Mutations in a nanobody designed against an Acinetobacter CdiI protein

The target is a CdiI immunity protein domain-containing protein from Acinetobacter.

Target sequence: MQDWEYEVADPSRIDEFMHVYLSNELNDDEKFALMETLLQSFEESSKILGSDQQWMAILQILQDNLDIHATTICYWACGNSAYNLCWRITPYLRKIKLRNHLKITQ

Starting nanobody, numbered sequentially along the chain: QVQLVESGGALVQPGGSLRLSCAASGFTISDAFMRWYRQAPGKEREWVAGMFDLFNVISYEDSVKGRFTISRDDARNTVYLQMNSLKPEDTAVYYCNVVYRREYWGQGTQVTVSS

Folding the sequences together gives this model.
Amino acid sequence: MQDWEYEVADPSRIDEFMHVYLSNELNDDEKFALMETLLQSFEESSKILGSDQQWMAILQILQDNLDIHATTICYWACGNSAYNLCWRITPYLRKIKLRNHLKITQ
Amino acid sequence: QVQLVESGGALVQPGGSLRLSCAASGFTISDAFMRWYRQAPGKEREWVAGMFDLFNVISYEDSVKGRFTISRDDARNTVYLQMNSLKPEDTAVYYCNVVYRREYWGQGTQVTVSS
């Protein structure tokens, strides 16, 4: 990926971002960056996450690629803060964090 | 070495039933978000159903709710799509799909609903 054109979150481009991520053309650093864009895009979206099939695919990707995404997962899991101080996606990321025993980091 | 092999597609009359199978290898299906898609001639591939045990999710596209049921057999590492009350608009190639580090598709199985 020569030009980094996927650094800006955009809920209308989630399908495009997913296709790029799954293309097998990205290295680990590019996957890390695009996942941050994807998570921010879902956070900003009006999607009902609990029934969204693309969101479930993202959760699978995160679960399968902890070596790349652990820091990102811990960030969005929002520490031990009450959910009303955190993000819409926090409950999902916290479940992945806790299931995989990821450390709480600052 | 992830592979998905669909089977069970057939010609069936409207109102009939059919069960599709997706035999998976290279991963354990209970650890994965498993999906069925379909593609009718001249149309884009569309999502039909999904199952993700980790998040206790089973979901369906609106037009198949109540008629189609996704299920799995962990001992055979196989996902099923039970299709009841079939309609001509259900005619399509049906694909099994998983994202396991990357996206994998089966080769598809043809379902034709015709009188």

All structures and effects on binding are computed from a model's assessment of the interface, and none is measured.

Trial 1 changes nanobody Arg35 to Asp in CDR1, where the arginine hydrogen-bonds to target Gln53. Predicted affinity falls sharply. The variant cannot be placed reliably on the target, perhaps because a short, acidic side chain cannot replace a long hydrogen-bond donor.

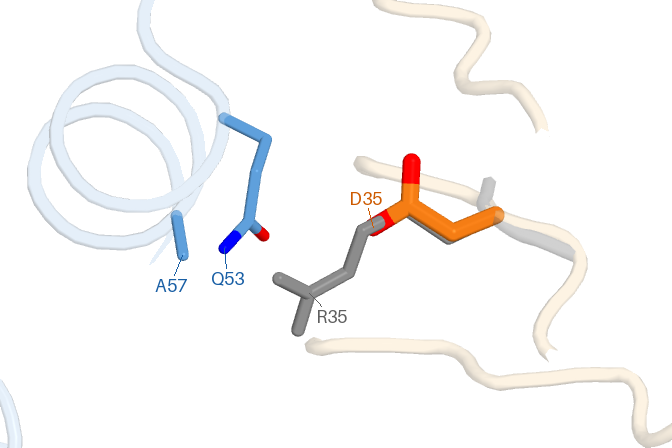
Arg35 to Asp, overlaid on the parent pose near target Gln53 and Ala57, with the old side chain gray, the new one orange and target residues blue. In every panel, a dashed line is a polar contact in that particular model; some don't hold up in repeat predictions, and the text doesn't count them.

Trial 2 mutates Phe55 to Ile in CDR2, replacing a ring that lies against target Leu59, Tyr92, Lys95 and Ile96. The calculation strongly disfavors the change and finds no dependable binding geometry. Isoleucine is also hydrophobic, so this helical surface probably needs the size or flat shape of phenylalanine.

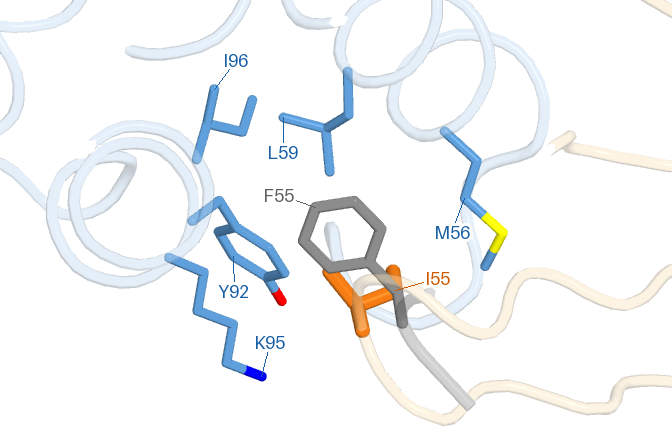
Phe55 to Ile, with target Met56, Leu59, Tyr92, Lys95 and Ile96.

In trial 3, Glu103 to Ile alters a CDR3 residue that only grazes target Leu22. The mutation is expected to hurt binding. The nanobody's placement becomes uncertain, which so marginal a contact does not explain.

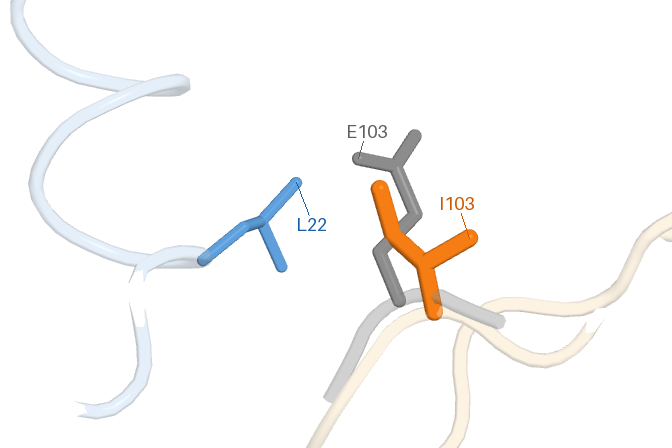
Glu103 to Ile, beside target Leu22.

Trial 4 changes Tyr100 to Lys in CDR3, where the ring rests on target Asp64. Predicted affinity rises, and the variant becomes the parent sequence. Lysine forms a salt bridge with Asp64, and this charge pairing apparently outweighs the loss of hydrogen bonds from nanobody Tyr37 to target Gln53 and from the nanobody Arg101 backbone to Asp64.

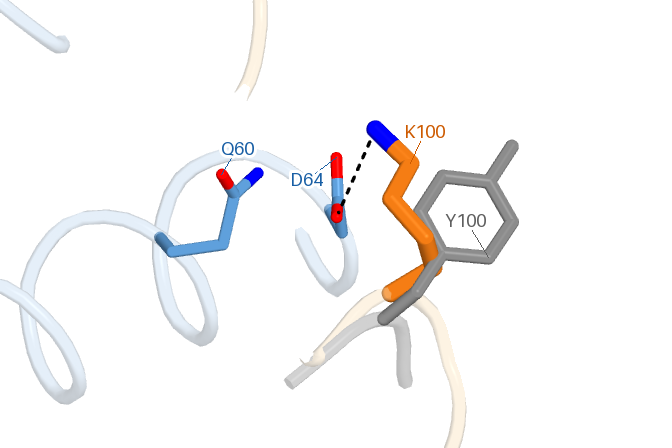
Tyr100 to Lys, with target Gln60 and Asp64.

Trial 5 combines Arg35 to Glu with Val99 to Leu and Arg101 to Gly in CDR3. Arg35 bonds to target Gln53 and Val99 contacts target Ile61, while Arg101 hydrogen-bonds to the target's Asp64 backbone and Asn65 and pairs with its Asp67. The modelled interaction gets much weaker, with no reliable pose. Losing either arginine's polar contacts could be responsible, but the effects cannot be separated.

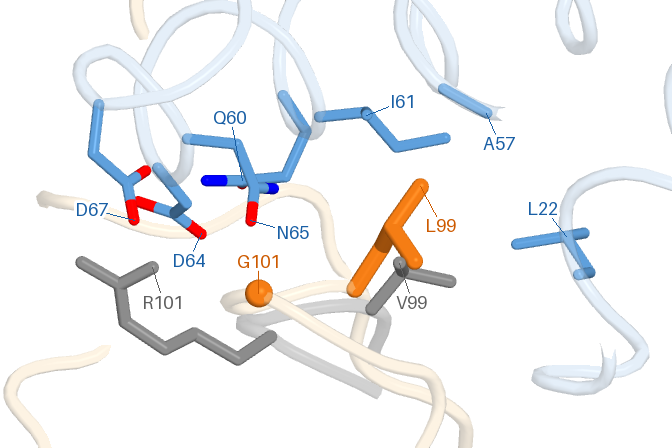
Val99 to Leu and Arg101 to Gly, overlaid on the parent pose near target Ile61, Asp64, Asn65 and Asp67.

Trial 6 introduces Gly50 to Phe at a CDR2 position with no consistent target contact. The calculation favors the mutation, and it is carried forward. The ring meets target Ser51, Gln53 and Met56, probably filling space that glycine leaves empty. Nanobody Phe33 also gains contact with target Gln60, and framework Tyr37 recovers its bond to Gln53.

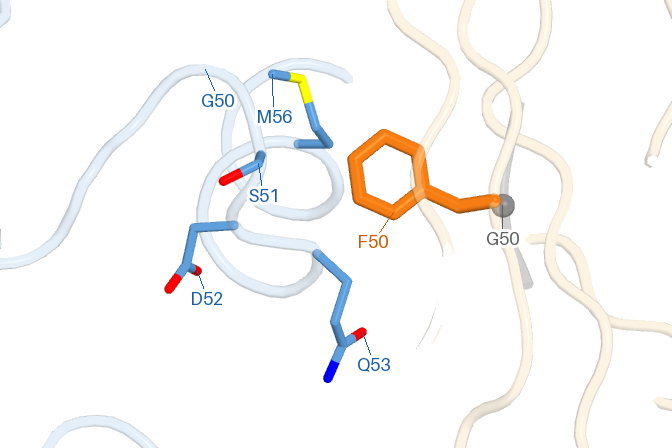
Nanobody Gly50 to Phe, with target Ser51, Gln53 and Met56.

In trial 7, Asp31 to Met replaces a CDR1 residue that forms a salt bridge with target Arg99. Predicted affinity is essentially unchanged, and the parent sequence stays. Methionine only brushes target Gln60 and Arg99, while nanobody Leu54 gains contact with target Gln63. The salt bridge may contribute little, as is common for exposed charge pairs.

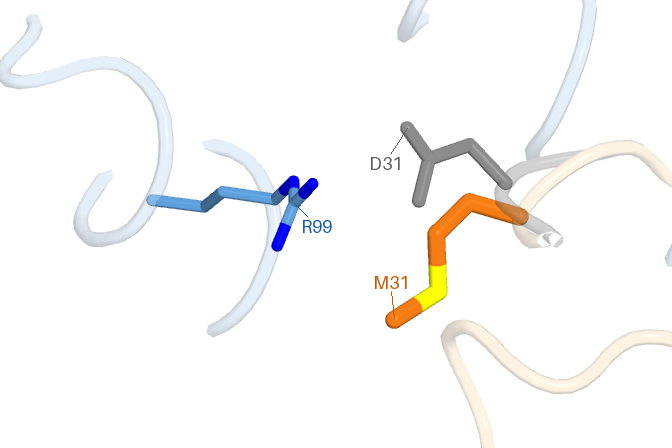
Asp31 to Met, beside target Arg99.

Trial 8 makes Val57 to His and Ser59 to Thr in CDR2, together with Lys100 to Asn. Val57 sits against target Met56, Ser59 skims target Ser51, and Lys100 pairs with target Asp64. The set is predicted to weaken binding greatly, and no well-defined complex emerges. Lost charge pairing or a polar ring beside the methionine could contribute, though neither is tested alone.

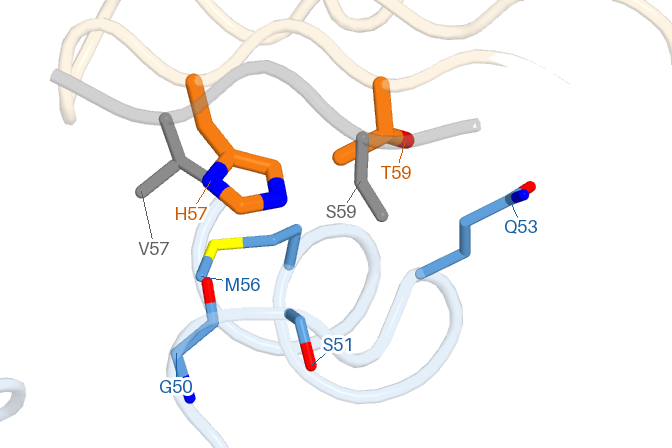
Val57 to His and Ser59 to Thr, with target Gly50, Ser51, Gln53 and Met56.

Trial 9 changes Arg102 to Lys in CDR3, at the edge of contact with target Asn24. The calculation is indifferent, so arginine is retained. Lysine makes the same faint contact, consistent with a peripheral site that accepts either positive side chain.

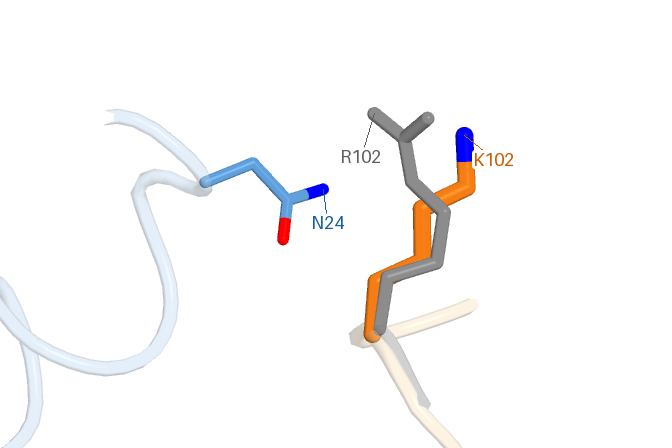
Arg102 to Lys, beside target Asn24.

Trial 10 mutates Val57 to Tyr, enlarging a side chain that touches target Met56. Predicted affinity falls. Tyrosine keeps that contact and reaches target Gly50, but the salt bridges from nanobody Asp31 to target Arg99 and from nanobody Arg101 to target Asp67 disappear. The added bulk may shift the nanobody enough to disturb distant contacts.

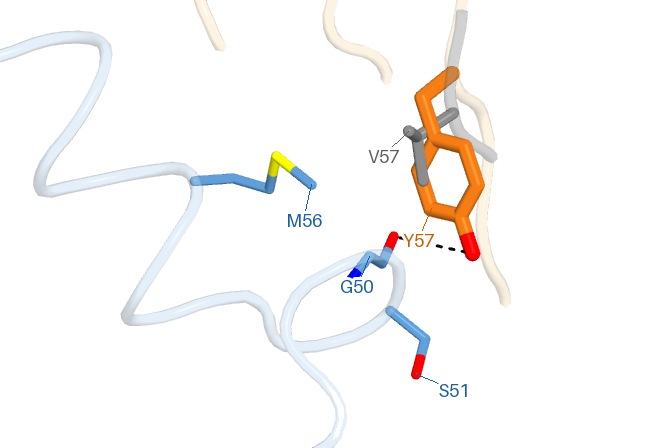
Val57 to Tyr, with target Gly50, Ser51 and Met56.

In trial 11, Arg35 to Tyr replaces the CDR1 hydrogen-bond partner of target Gln53. The change is expected to hurt binding badly, and the model cannot settle on a placement. Since neutral tyrosine fares as poorly as aspartate, the position seems to depend on arginine's particular reach, charge or bonding geometry.

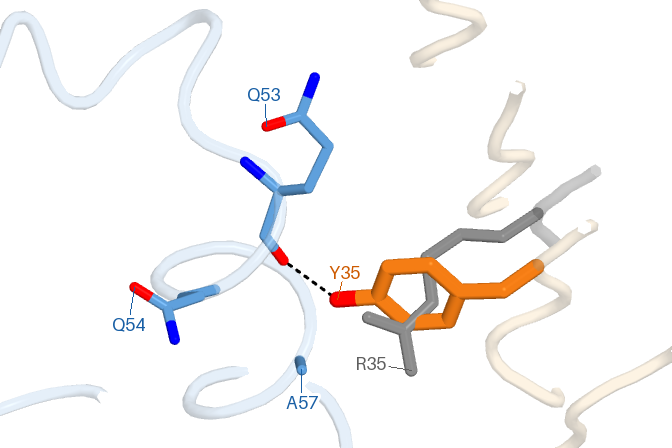
Arg35 to Tyr, with target Gln53, Gln54 and Ala57.

Trial 12 changes Asp31 to Leu, removing the charge that pairs with target Arg99. The modelled interaction is about as strong as before, and the mutation is not kept. Leucine lies along Arg99 and nanobody Leu54 reaches target Gln63, while nanobody Arg101 loses its salt bridge to target Asp67. Nonpolar contact appears to serve about as well as charge at position 31.

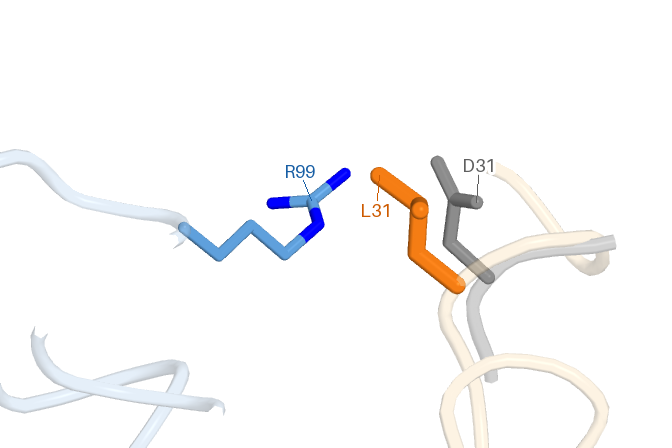
Asp31 to Leu, beside target Arg99.

Trial 13 makes Phe33 to Leu in CDR1. The phenylalanine contacts target Gln53, Met56, Ala57 and Gln60, and its backbone hydrogen-bonds to Gln60. The mutation is predicted to strengthen binding and enters the parent sequence. Leucine keeps the Met56 and Ala57 contacts and the backbone bond. Elsewhere, nanobody Leu54 gains target Gln63, and nanobody Asp31 loses its salt bridge. A smaller hydrophobic side chain may fit this helix more comfortably despite touching less of it.

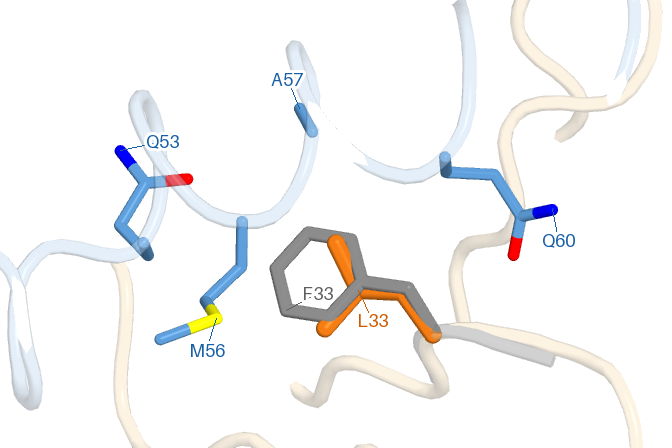
Phe33 to Leu, with target Gln53, Met56, Ala57 and Gln60.

Trial 14 changes Leu33 to Asn, at the same site against target Met56 and Ala57. Predicted affinity drops steeply. Asparagine retains the Met56 contact and the backbone bond but loses Ala57, while nanobody Phe52 gains target Leu59. Leucine and asparagine are similar in size, so polarity is the likely problem.

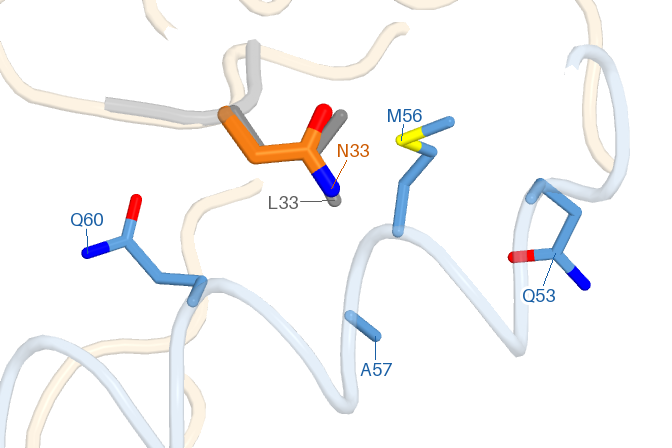
Leu33 to Asn, with target Gln53, Met56, Ala57 and Gln60.

Trial 15 combines Phe50 to Gly, Phe55 to Tyr and Ser59 to Thr. In the parent sequence, Phe50 covers target Ser51, Gln53 and Met56, Phe55 meets target Leu59, Tyr92, Lys95 and Ile96, and Ser59 now rests on Ser51. The combination is heavily disfavored by the calculation. Glycine makes no lasting contact, threonine scarcely reaches Ser51, and tyrosine trades Ile96 for a hydrogen bond to the Tyr92 backbone. Nanobody Val99 also loses target Ile61. Reduced packing is a plausible cause, although this trial cannot apportion it.

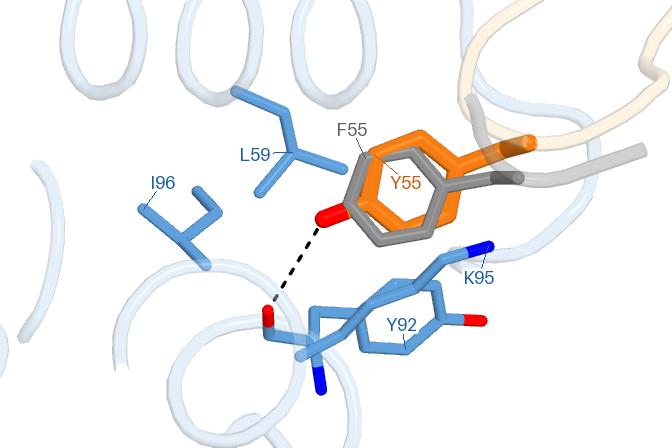
Phe55 to Tyr, with target Leu59, Tyr92, Lys95 and Ile96.

Trial 16 makes Phe50 to Gly alone, taking the ring away from target Ser51, Gln53 and Met56. The modelled interaction becomes far weaker. Glycine replaces none of these contacts, although nanobody Phe52 gains target Leu59. The vacated space could be enough to explain trial 15, leaving the effects of its other mutations unresolved.

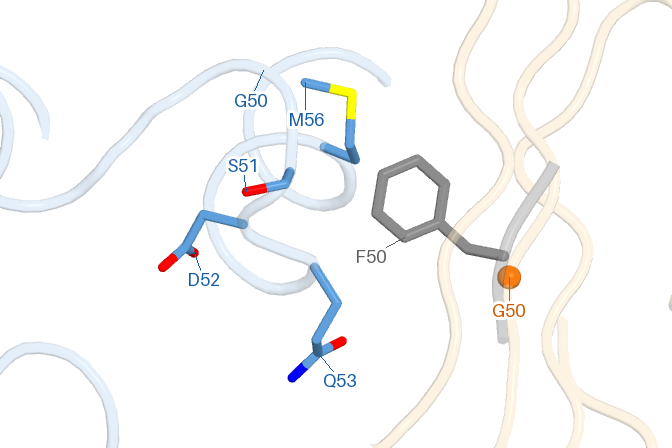
Nanobody Phe50 to Gly, with target Ser51, Gln53 and Met56.

Trial 17 alters CDR2 with Phe52 to Trp, Leu54 to Phe and Phe55 to Asn. Phe52 touches target Met56 and Gln60, Leu54 touches target Gln63 and Arg99 and bonds through its backbone to target Lys95, and Phe55 occupies the patch around target Leu59 and Ile96. Predicted affinity falls a long way. Trp52 adds Leu59, and Phe54 adds packing with Leu59, Lys95 and Ile96, whereas Asn55 only touches target Tyr92 and hydrogen-bonds to Lys95. The larger neighbors may fail to compensate for the missing ring, or may themselves crowd the site.

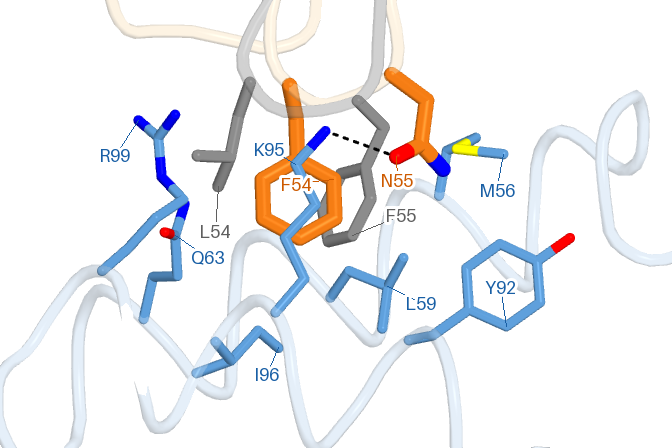
Leu54 to Phe and Phe55 to Asn, with target Leu59, Gln63, Tyr92, Lys95, Ile96 and Arg99.

In trial 18, Phe50 to Arg replaces the ring lying over target Ser51, Gln53 and Met56. The mutation is predicted to weaken binding severely. Arginine hydrogen-bonds to the Ser51 backbone and Gln53, and nanobody Phe52 gains target Leu59, but nanobody Tyr37 loses its bond to Gln53 and nanobody Ser59 its contact with Ser51. Together with glycine, this suggests that the site needs nonpolar bulk, for which new hydrogen bonds are a poor substitute.

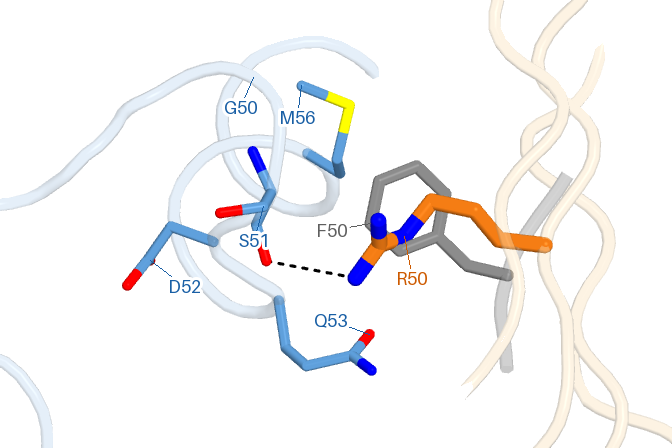
Phe50 to Arg, with target Ser51, Gln53 and Met56.

Trial 19 brings together Ala32 to Arg in CDR1, Leu54 to Ile and Val99 to Ile. Ala32 hardly reaches target Gln60, Leu54 engages target Gln63, Lys95 and Arg99, and Val99 contacts target Ile61. The modelled interaction gets stronger, and all three are kept. Arg32 lies along Gln60 and forms a salt bridge with target Asp64, which nanobody Lys100 gives up. Ile54 retains the Lys95 backbone bond and the Arg99 contact, and Ile99 meets target Leu22, Ala57 and Gln60. Nanobody Asp31 regains its salt bridge, and nanobody Arg101 adds packing and a backbone hydrogen bond with Asp64. Both charge pairing and packing may contribute, but no mutation can be credited individually.

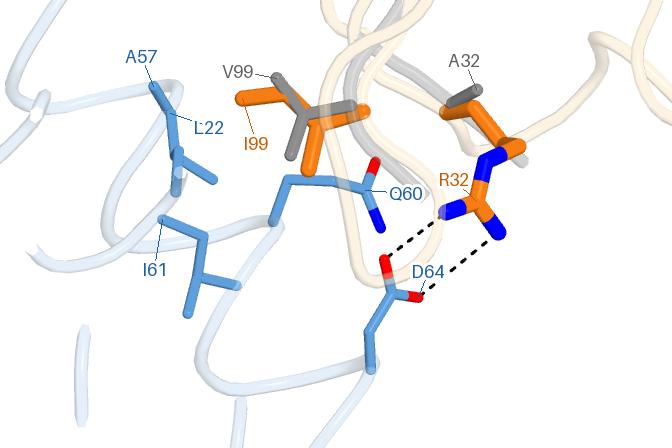
Val99 to Ile and Ala32 to Arg, with target Leu22, Ala57, Gln60, Ile61 and Asp64.

The best design carries Ala32 to Arg, Phe33 to Leu, Gly50 to Phe, Leu54 to Ile, Val99 to Ile and Tyr100 to Lys. Its interface is modelled with confidence, and its predicted binding is far stronger than that of the starting nanobody.

Final sequence: QVQLVESGGALVQPGGSLRLSCAASGFTISDRLMRWYRQAPGKEREWVAFMFDIFNVISYEDSVKGRFTISRDDARNTVYLQMNSLKPEDTAVYYCNVIKRREYWGQGTQVTVSS

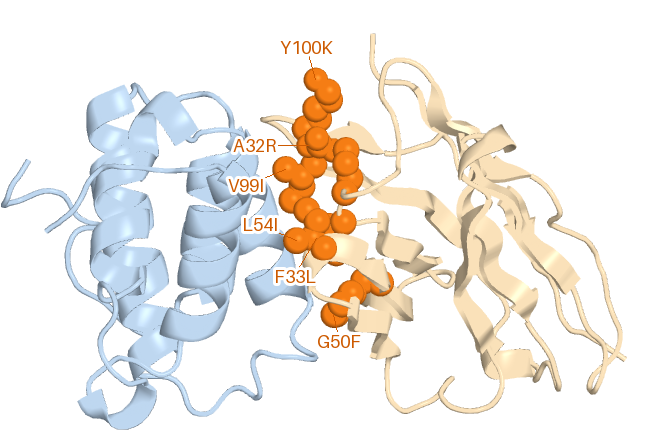
The final complex, with the target pale blue, the nanobody pale orange and side chains that differ from the start as orange spheres.

The predictions favor a binder that covers the target's helices with hydrophobic side chains and flanks them with polar contacts. Nanobody Leu33, Phe50, Phe52 and a compact Val57 surround target Met56, while Phe55 covers target Leu59, Tyr92, Lys95 and Ile96. Nanobody Arg35 bonds to target Gln53, and a positive side chain, from position 100 or 32, pairs with target Asp64, supported by nanobody Arg101. Nanobody positions 31 and 102 tolerate the substitutions tried. The calculations disfavor replacing Arg35 or Phe55, emptying or charging position 50, and placing asparagine at 33, tyrosine at 57 or isoleucine at 103, even where a replacement makes new contacts of its own.